The target was a dienelactone hydrolase family protein from Fulvivirga.

Target sequence: MRKIVKLLFLLLFASSVLHAQNTLDQNITICQTSATESFALFASNETFKKEHMNPIPFHYKEQAGKMITFETPDGKKASAYLVKANTDIDNYIFIFHEWWGLNDYIKKEADKYWHGFNKNINILAIDLYDGKLATTREEASKLVSSVTTERAESIIKGAVTFTGISSEIGTLGWCFGGGWALQAAMIAGEQAQGAVMYYGMPEKDENKIAKIEFPVLGIFAEKDGHITPEIVNTFEEDMKSASKSVEIHFYDAVHAFANPSNPDYDKNAADDAYHKSIGFLKRVLD

Starting minibinder sequence: MAGERLTRAEARRVLNEPAPTPAARYDEIYRAVLSAAGLDTDSVEPPDRDDPHYTEGYLRYLLRKTLRRMRRAGADPDDIEFIEDVLEVV

Structure prediction before any mutation:
């Protein structure tokens, strides 16, 4: 009681001061990069690009879902790969693709989660690239850089509206999409039940962290030279200091270890991370 | 699971009671709050005794989720207000 009351008082007072300070900082320091803008800088870095092999062409014939379109607040339509639940439920998993775009690897992963839920879940794999795909590192870097925050947020808001006001939403994504999985859950507000982030850039703004009201599962690589353990540990500390629910797992692996098209794909780590991810999503969407 | 519903005063006392581990404490609080709000506790899976992820933040998440579901179901406003009050102090 005493410790909880002091914490609530400090949180309320600090929140008011932090909101004012953060608003002023945003107005003064408009060239500071957000978490998603920070990833775009990494994606244009020559060392980062050289660490990624172009994906092996893959045609996924056994798709359980189909492409759909939906309206967004900016007046432009967006698209997603939808795998519908076999039951009449409002639960959704939003999936966010890597910097290659919503390709057949991601559609296969969407189907994997659908099967892992015994088809008792809706999957919506969201296209942040408006129908475009990258098959080379240069294309991927350009596509990441072309995604504006305003367009991505509009797409996500449109996706939330598409699921309906009663839906419960979990998010999941890798790399580029790992960061957007976290941001999408914040956009979904009270409908968000949890976010799973694989080696994505975490949120750094304390005011945004203070608004996270869902559990976060983070899957990261010990040997990641860009989304480093230091960045991740800072995020974990910030979440805990704000009394938020966070669960972080490091694997002895490099960035993108869970992508089977990556030469550094680590099947054992990827399988273990998948079991943690689906178990987490089952718990929060129960 | 027809355990007797706790009174709100009984549930508030649990907020201040010690437990062997933090996870056990937060689980006991959650169950006491559900019970006092007339909600089922028997379907709630207990955590491992020392679960490092059953934190104060996770308890607040569980309470917010419960509130969302109660509001959608048109639950008794007094029960909703009780959980809102607990959420302010945990």
């Amino acid at each position: 009681m005493r410790k909880i009351v002091k914490l609530l008082f400090l949180l309320l007072f600090a929140s008011s001061v932090l909101h004012a300070q953060n608003t002023l900082d945003q107005n003064i320091t408009i060239c500071q990069t957000s978490a998603t803008e920070s990833f775009a800088l990494f994606a244009s870095n020559e060392t980062f690009k050289k660490e990624h092999m172009n994906p092996i062409p893959f045609h996924y014939k056994e798709q359980a879902g189909k492409m759909i379109t939906f309206e967004t607040p900016d007046g432009k339509k967006a698209s997603a790969y939808l795998v519908k639940a076999n039951t009449d439920i409002d639960n959704y998993i939003f999936i966010f693709h890597e910097w290659w775009g919503l390709n057949d690897y991601i559609k296969k992963e969407a189907d994997k989660y659908w099967h892992g839920f015994n088809k008792n879940i809706n999957i919506l794999a969201i296209d942040l690239y408006d129908g475009k795909l990258a098959t080379t590192r240069e294309e991927a870097s350009k596509l990441v850089s072309s995604v504006t925050t305003e367009r991505a947020e509009s797409i996500i808001k449109g996706a939330v509206t598409f699921t309906g006001i009663s839906s419960e939403i979990g998010t999941l994504g890798w790399c580029f999409g790992g960061g957007w999985a976290l941001q999408a859950a914040m956009i979904a507000g009270e409908q968000a039940q949890g976010a799973v982030m694989y080696y994505g850039m975490p949120e750094k703004d304390e005011n945004k962290i203070a608004k996270i009201e869902f559990p976060v599962l983070g899957i990261f690589a010990e040997k990641d030279g860009h989304i480093t353990p230091e960045i991740v540990n800072t995020f974990e500390e910030d979440m805990k200091s704000a009394s938020k629910s966070v669960e972080i797992h490091f694997y002895d692996a490099v960035h993108a270890f869970a992508n089977p098209s990556n030469p550094d794909y680590d099947k054992n780590a990827a399988d273990d991370a998948y079991h943690k991810s689906i178990g987490f999503l089952k718990r929060v969407l129960d | 699971m027809a355990g007797e519903r706790l009174t709100r005063a009984e549930a508030r006392r649990v907020l201040n009671e010690p437990a062997p581990t933090p996870a056990a404490r937060y689980d006991e609080i959650y169950r006491a709050v559900l019970s006092a709000a007339g909600l089922d506790t028997d379907s709630v899976e207990p955590p491992d005794r020392d679960d490092p992820h059953y934190t104060e933040g996770y308890l607040r998440y569980l309470l917010r989720k419960t509130l969302r579901r109660m509001r959608r179901a048109g639950a008794d406003p007094d029960d909703i207000e009780f959980i809102e009050d607990v959420l302010e102090v945990v």

All structures and binding outcomes here were predicted computationally, and none was measured.

The first candidate changed the binder's R to L at position 12 and Y to F at position 61. My read of the prediction: probably a gain in affinity. Position 12, in helix 1, made no lasting target contact either way. On helix 3, F61 still lay against the target's Q193, P215 and V284, but lost the tyrosine's hydrogen bond to the V284 backbone. The pose shifted, and binder K65 gained a salt bridge to target E168 and a hydrogen bond to Q193. Dropping the hydroxyl may have let the helix settle better, though neither mutation was tested alone. This became the working design.

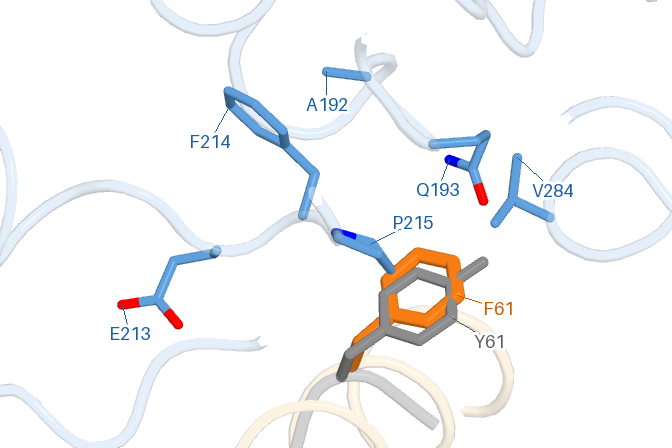
Y to F at position 61 near target Q193, P215 and V284, with the old side chain gray, the new one orange and target residues blue. The close-ups each come from a single predicted structure, whose polar contacts are dashed; the text follows the consensus of the predictions, so the two can differ.

Next came V to W at position 14, E to Q at position 56 and F back to Y at position 61. In a word, the predicted result was worse. W14, in helix 1, stayed off the interface, while Q56, on helix 3, hydrogen-bonded to target S243. Y61 recovered its bond to target V284, but the pose moved and binder K65 lost its links to target E168 and Q193. That reversal made the tyrosine the likeliest culprit. I saw nothing carried forward.

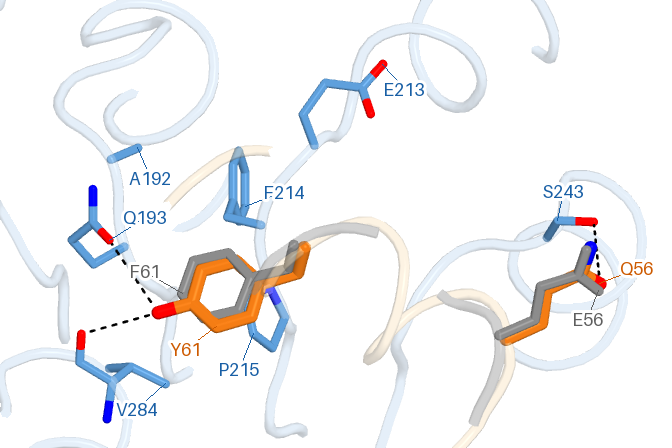
F to Y at position 61 and E to Q at position 56, with target Q193, P215, S243 and V284.

After P to L at position 47 and E to Q at position 56, predicted binding was better than that of the working design. The pose shifted, with loop position 47 still free of steady target contact. Where E56 had only grazed target S243, the neutral amide of Q56 hydrogen-bonded to it. That plausibly helped, although the loop may also have contributed. Both mutations were kept.

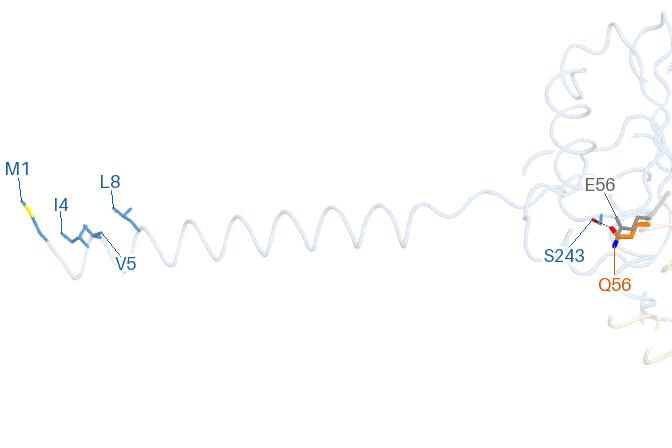
E to Q at position 56, with target S243, M1, I4, V5 and L8.

The next change was R to Q at position 64 with K to E at position 65, both on helix 3. The modelled hold on the target: far looser. R64 had formed a salt bridge with target E213, and K65 had tied together target E168, Q193 and the backbone of V284 and D286. The variant could not be placed reliably, but removing positive charge and facing the target's E168 with a glutamate probably suited this acidic surface poorly.

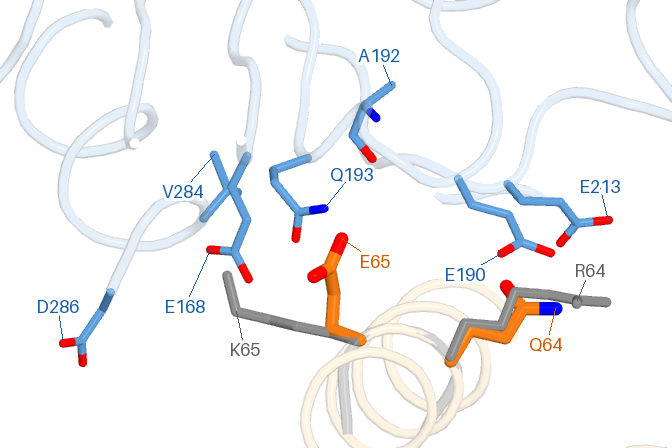
R to Q at position 64 and K to E at position 65, laid onto the earlier pose, with target E168, Q193 and E213.

So, K to W at position 65 plus R to L at position 68, versus the working design: the variant was predicted to bind far more weakly. R68, a turn along from K65, had paired with target E168, rested against E190 and Q191, and hydrogen-bonded to the backbone of I165, S166 and S167. No dependable pose emerged. Hydrophobic side chains presumably could not replace these polar networks, though the blame could not be apportioned.

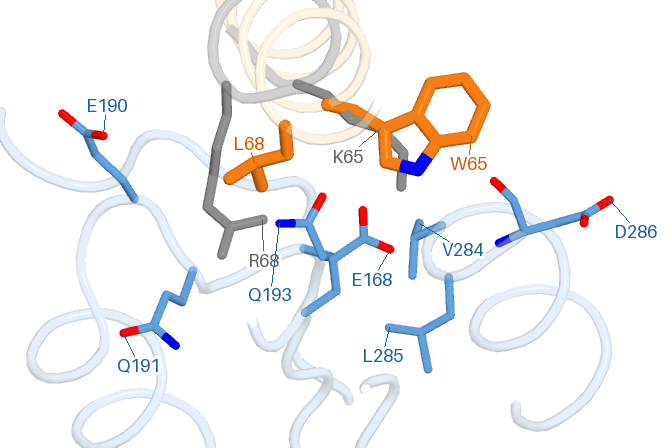
K to W at position 65 and R to L at position 68, with target E168, E190, Q191 and Q193.

My read on K to L at position 65 with R to S at position 72: probably a large loss in predicted affinity. Further along helix 3, R72 had leaned on target S166 and bonded to its backbone. The new pose was uncertain, but serine likely lacked that reach, and leucine could supply neither the lysine's charge nor its hydrogen bonds.

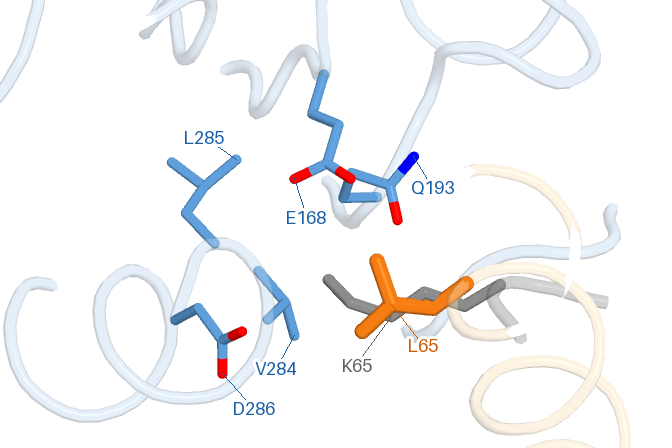
K to L at position 65, with target E168, Q193, V284 and D286.

If I had to sum up G to H at position 57 with R to Y at position 72, the prediction was much worse. G57 had brought helix 3 close enough to target S243 for a hydrogen bond between their backbones. A histidine may not have fitted there, and tyrosine may have missed the arginine's bond to target S166. Without a trustworthy pose, both ideas remained inferences.

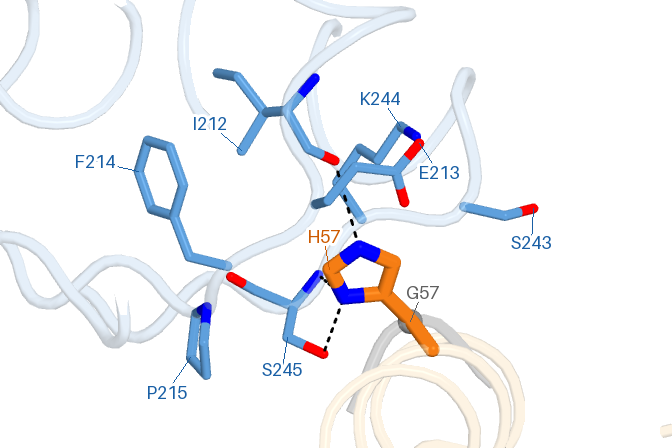
G to H at position 57, with target E213, P215, S243, K244 and S245.

With Q to L at position 56 and G to S at position 57, computed binding was far worse than that of the working design. L56 lost contact with target S243, and S57 sat against target K244 instead of making the glycine's backbone bond. The pose shifted too. Even a small side chain at 57 may have been too much, but the missing amide at 56 could equally have mattered.

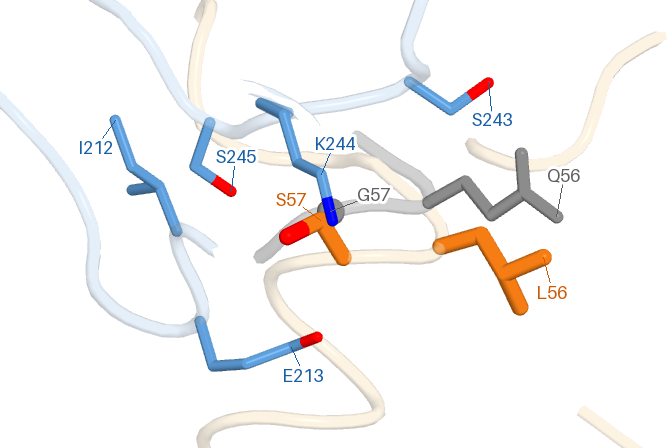
Q to L at position 56 and G to S at position 57, with target S243, K244 and S245.

Then came Q to S at position 56 and R to Q at position 69. The expected effect on the binder's grip: much looser. The shorter S56 only brushed target S243. On helix 3, R69 had made a salt bridge to target E168 and a hydrogen bond to the D286 backbone, and Q69 kept neither. Binder R60 also came near target K244, so repulsion between positive charges may have compounded the losses.

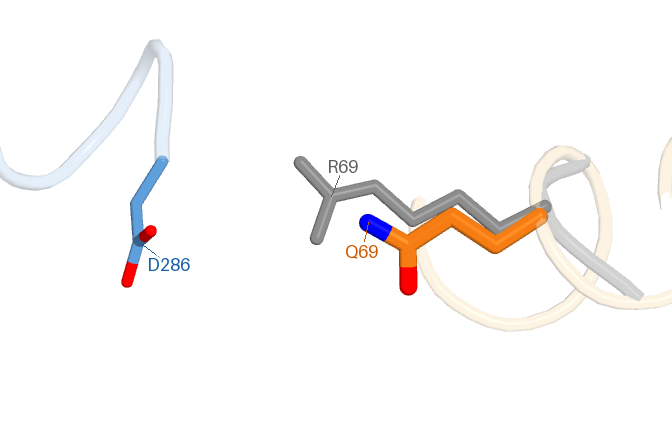
R to Q at position 69 beside target D286, with the old binder laid onto the new pose.

Set against the working design, R to E at position 60 with R to Q at position 69 was predicted to bind more weakly. On helix 3, E60 lost the arginine's faint contact with target E213, while Q69 gave up target E168 and merely skimmed D286. The binder shifted: its P52 met target E247 and its H53 engaged target S245 and V246, but its F61 left target V284. The new contacts apparently did not make up for those lost.

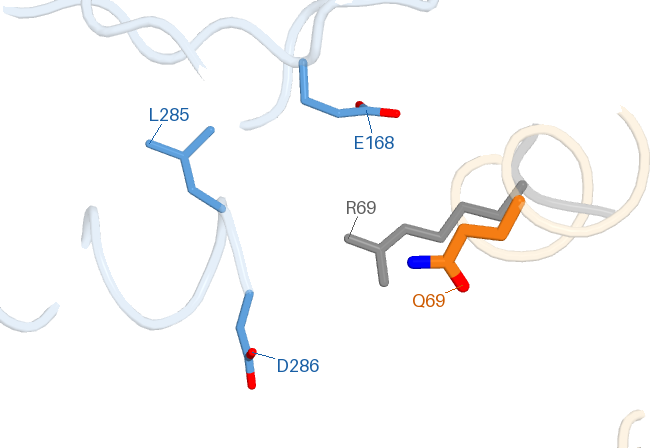
R to Q at position 69, with target E168, L285 and D286.

For R to W at position 68 with R to E at position 69, my read was a probable steep drop in modelled affinity. Both arginines had formed salt bridges with target E168. The variant had no reliable placement, but a bulky ring and a negative charge seemed poor partners for that carboxylate. The working design stood.

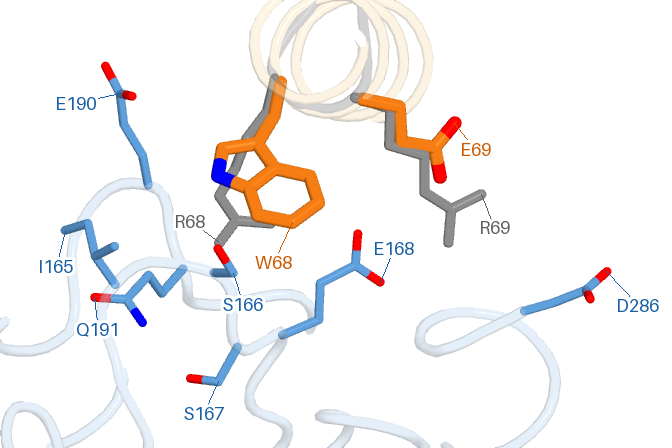
R to W at position 68 and R to E at position 69, laid onto the earlier pose, with target S167, E168, E190 and D286.

Another candidate combined T to S at position 7, R to Y at position 8 and T to M at position 55. The prediction, in a word: better. Neither loop position 7 nor position 8 in helix 1 engaged the target, and M55, on helix 3, lost the threonine's marginal contact with target S245. Elsewhere, binder loop residues R49 and D51 gained salt bridges to target E247 and K240, respectively. Binder H53 left target E247 and hydrogen-bonded to the K240 backbone. The benefit looked indirect, since the mutated residues' own contacts did not explain it. All three joined the working design.

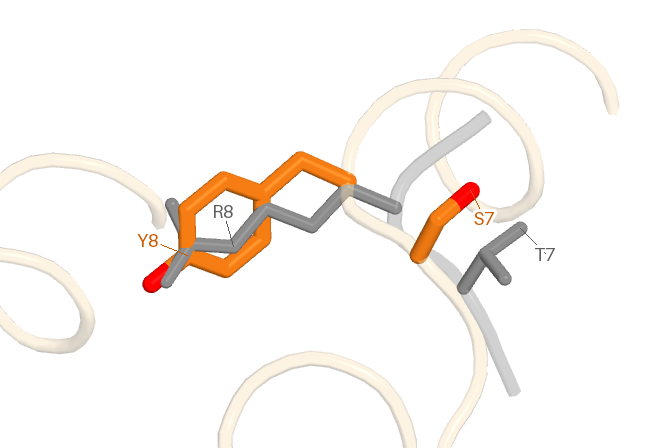
T to S at position 7 and R to Y at position 8, with no target residue near enough to draw.

After Y to F at position 54 and R to S at position 68, predicted binding was on par with that of the working design. F54, on helix 3, stayed against target S245 and V246, though the backbone hydrogen bond to S245 went. S68 lost the arginine's network and only grazed target E190. Binder K65 also lost its salt bridge to target E168, but binder R72 picked one up, perhaps compensating. Neither mutation was kept.

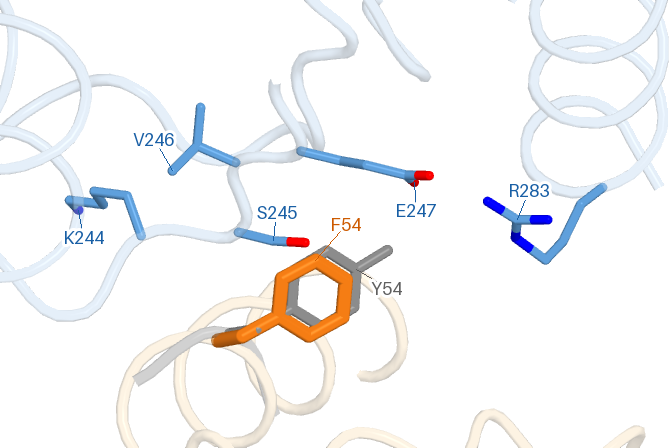
Y to F at position 54, with target S245, V246, E247 and R283.

The change here was D to P at position 51 with F to Y at position 61. The computed hold on the target: far looser. Proline removed the charge that had paired with target K240 and may have constrained the loop, while tyrosine restored a hydroxyl already under suspicion. The pose was too uncertain to separate these effects.

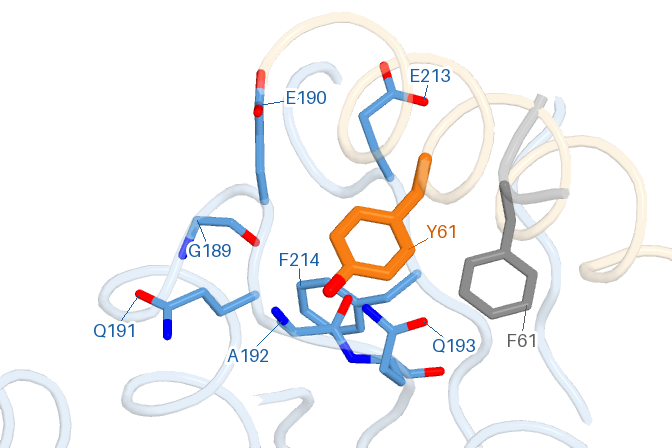
F to Y at position 61, laid onto the earlier pose, with target A192, Q193, E213 and F214.

So, D to E at position 51, R to E at position 60 and R to Y at position 69, versus the working design: the variant was expected to bind much more weakly. These positions lost their salt bridges to target K240, E213 and E168, respectively, and none kept a steady contact. E51 retained its charge, so geometry may have mattered there. Binder R68 gained a bond to the target's E190 backbone, but binder H53 lost its bond to target K240, and binder F61 slipped off target V284.

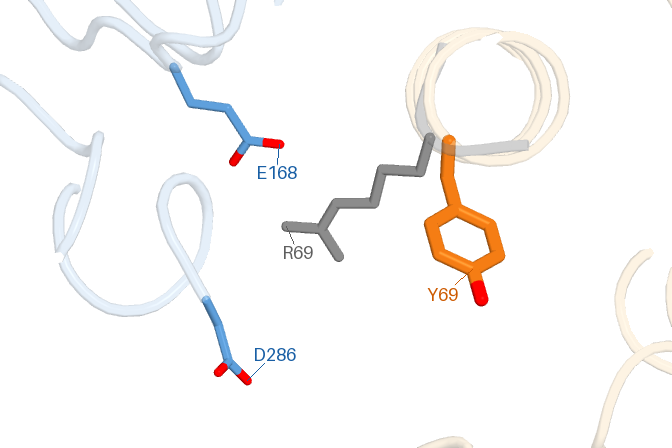
R to Y at position 69, with target E168 and D286.

The best design overall was the twelfth candidate, predicted to bind far better than the start. Its new residues were S7, Y8, L12, L47, M55, Q56 and F61.

Final sequence: MAGERLSYAEALRVLNEPAPTPAARYDEIYRAVLSAAGLDTDSVEPLDRDDPHYMQGYLRFLLRKTLRRMRRAGADPDDIEFIEDVLEVV

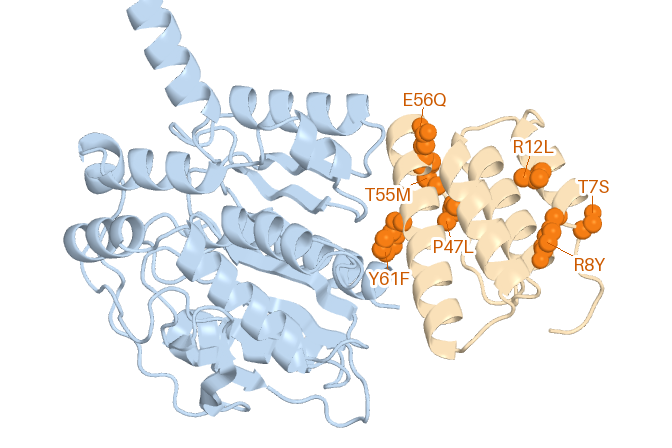
The final complex, with the target pale blue, the binder pale orange and side chains that differ from the start as orange spheres.

The predictions favored a helix presenting long, positive side chains to this target's acidic residues and exposed backbone. Binder R60 and R64 met target E213, while binder K65, R68 and R69 gathered around target E168, and binder R72 lay against target S166. Every candidate replacing the binder's K65, R69 or R72 fared worse, though always alongside other mutations. Its R68 was dispensable in one candidate, where R72 took up a salt bridge.

They also favored a phenylalanine at binder position 61 against target Q193, P215 and V284, with aromatic rings at 54 and 58 beside target S245, V246 and P215. Near target S243, the preferred pair was an amide at 56 and glycine at 57. In the binder's loop, R49 and the short, acidic D51 complemented target E247 and K240. The things to avoid, by these predictions, were acidic or hydrophobic replacements along the basic face, a hydroxyl on the ring at 61, added bulk at 57, and side chains at 56 unable to reach and hydrogen-bond to target S243.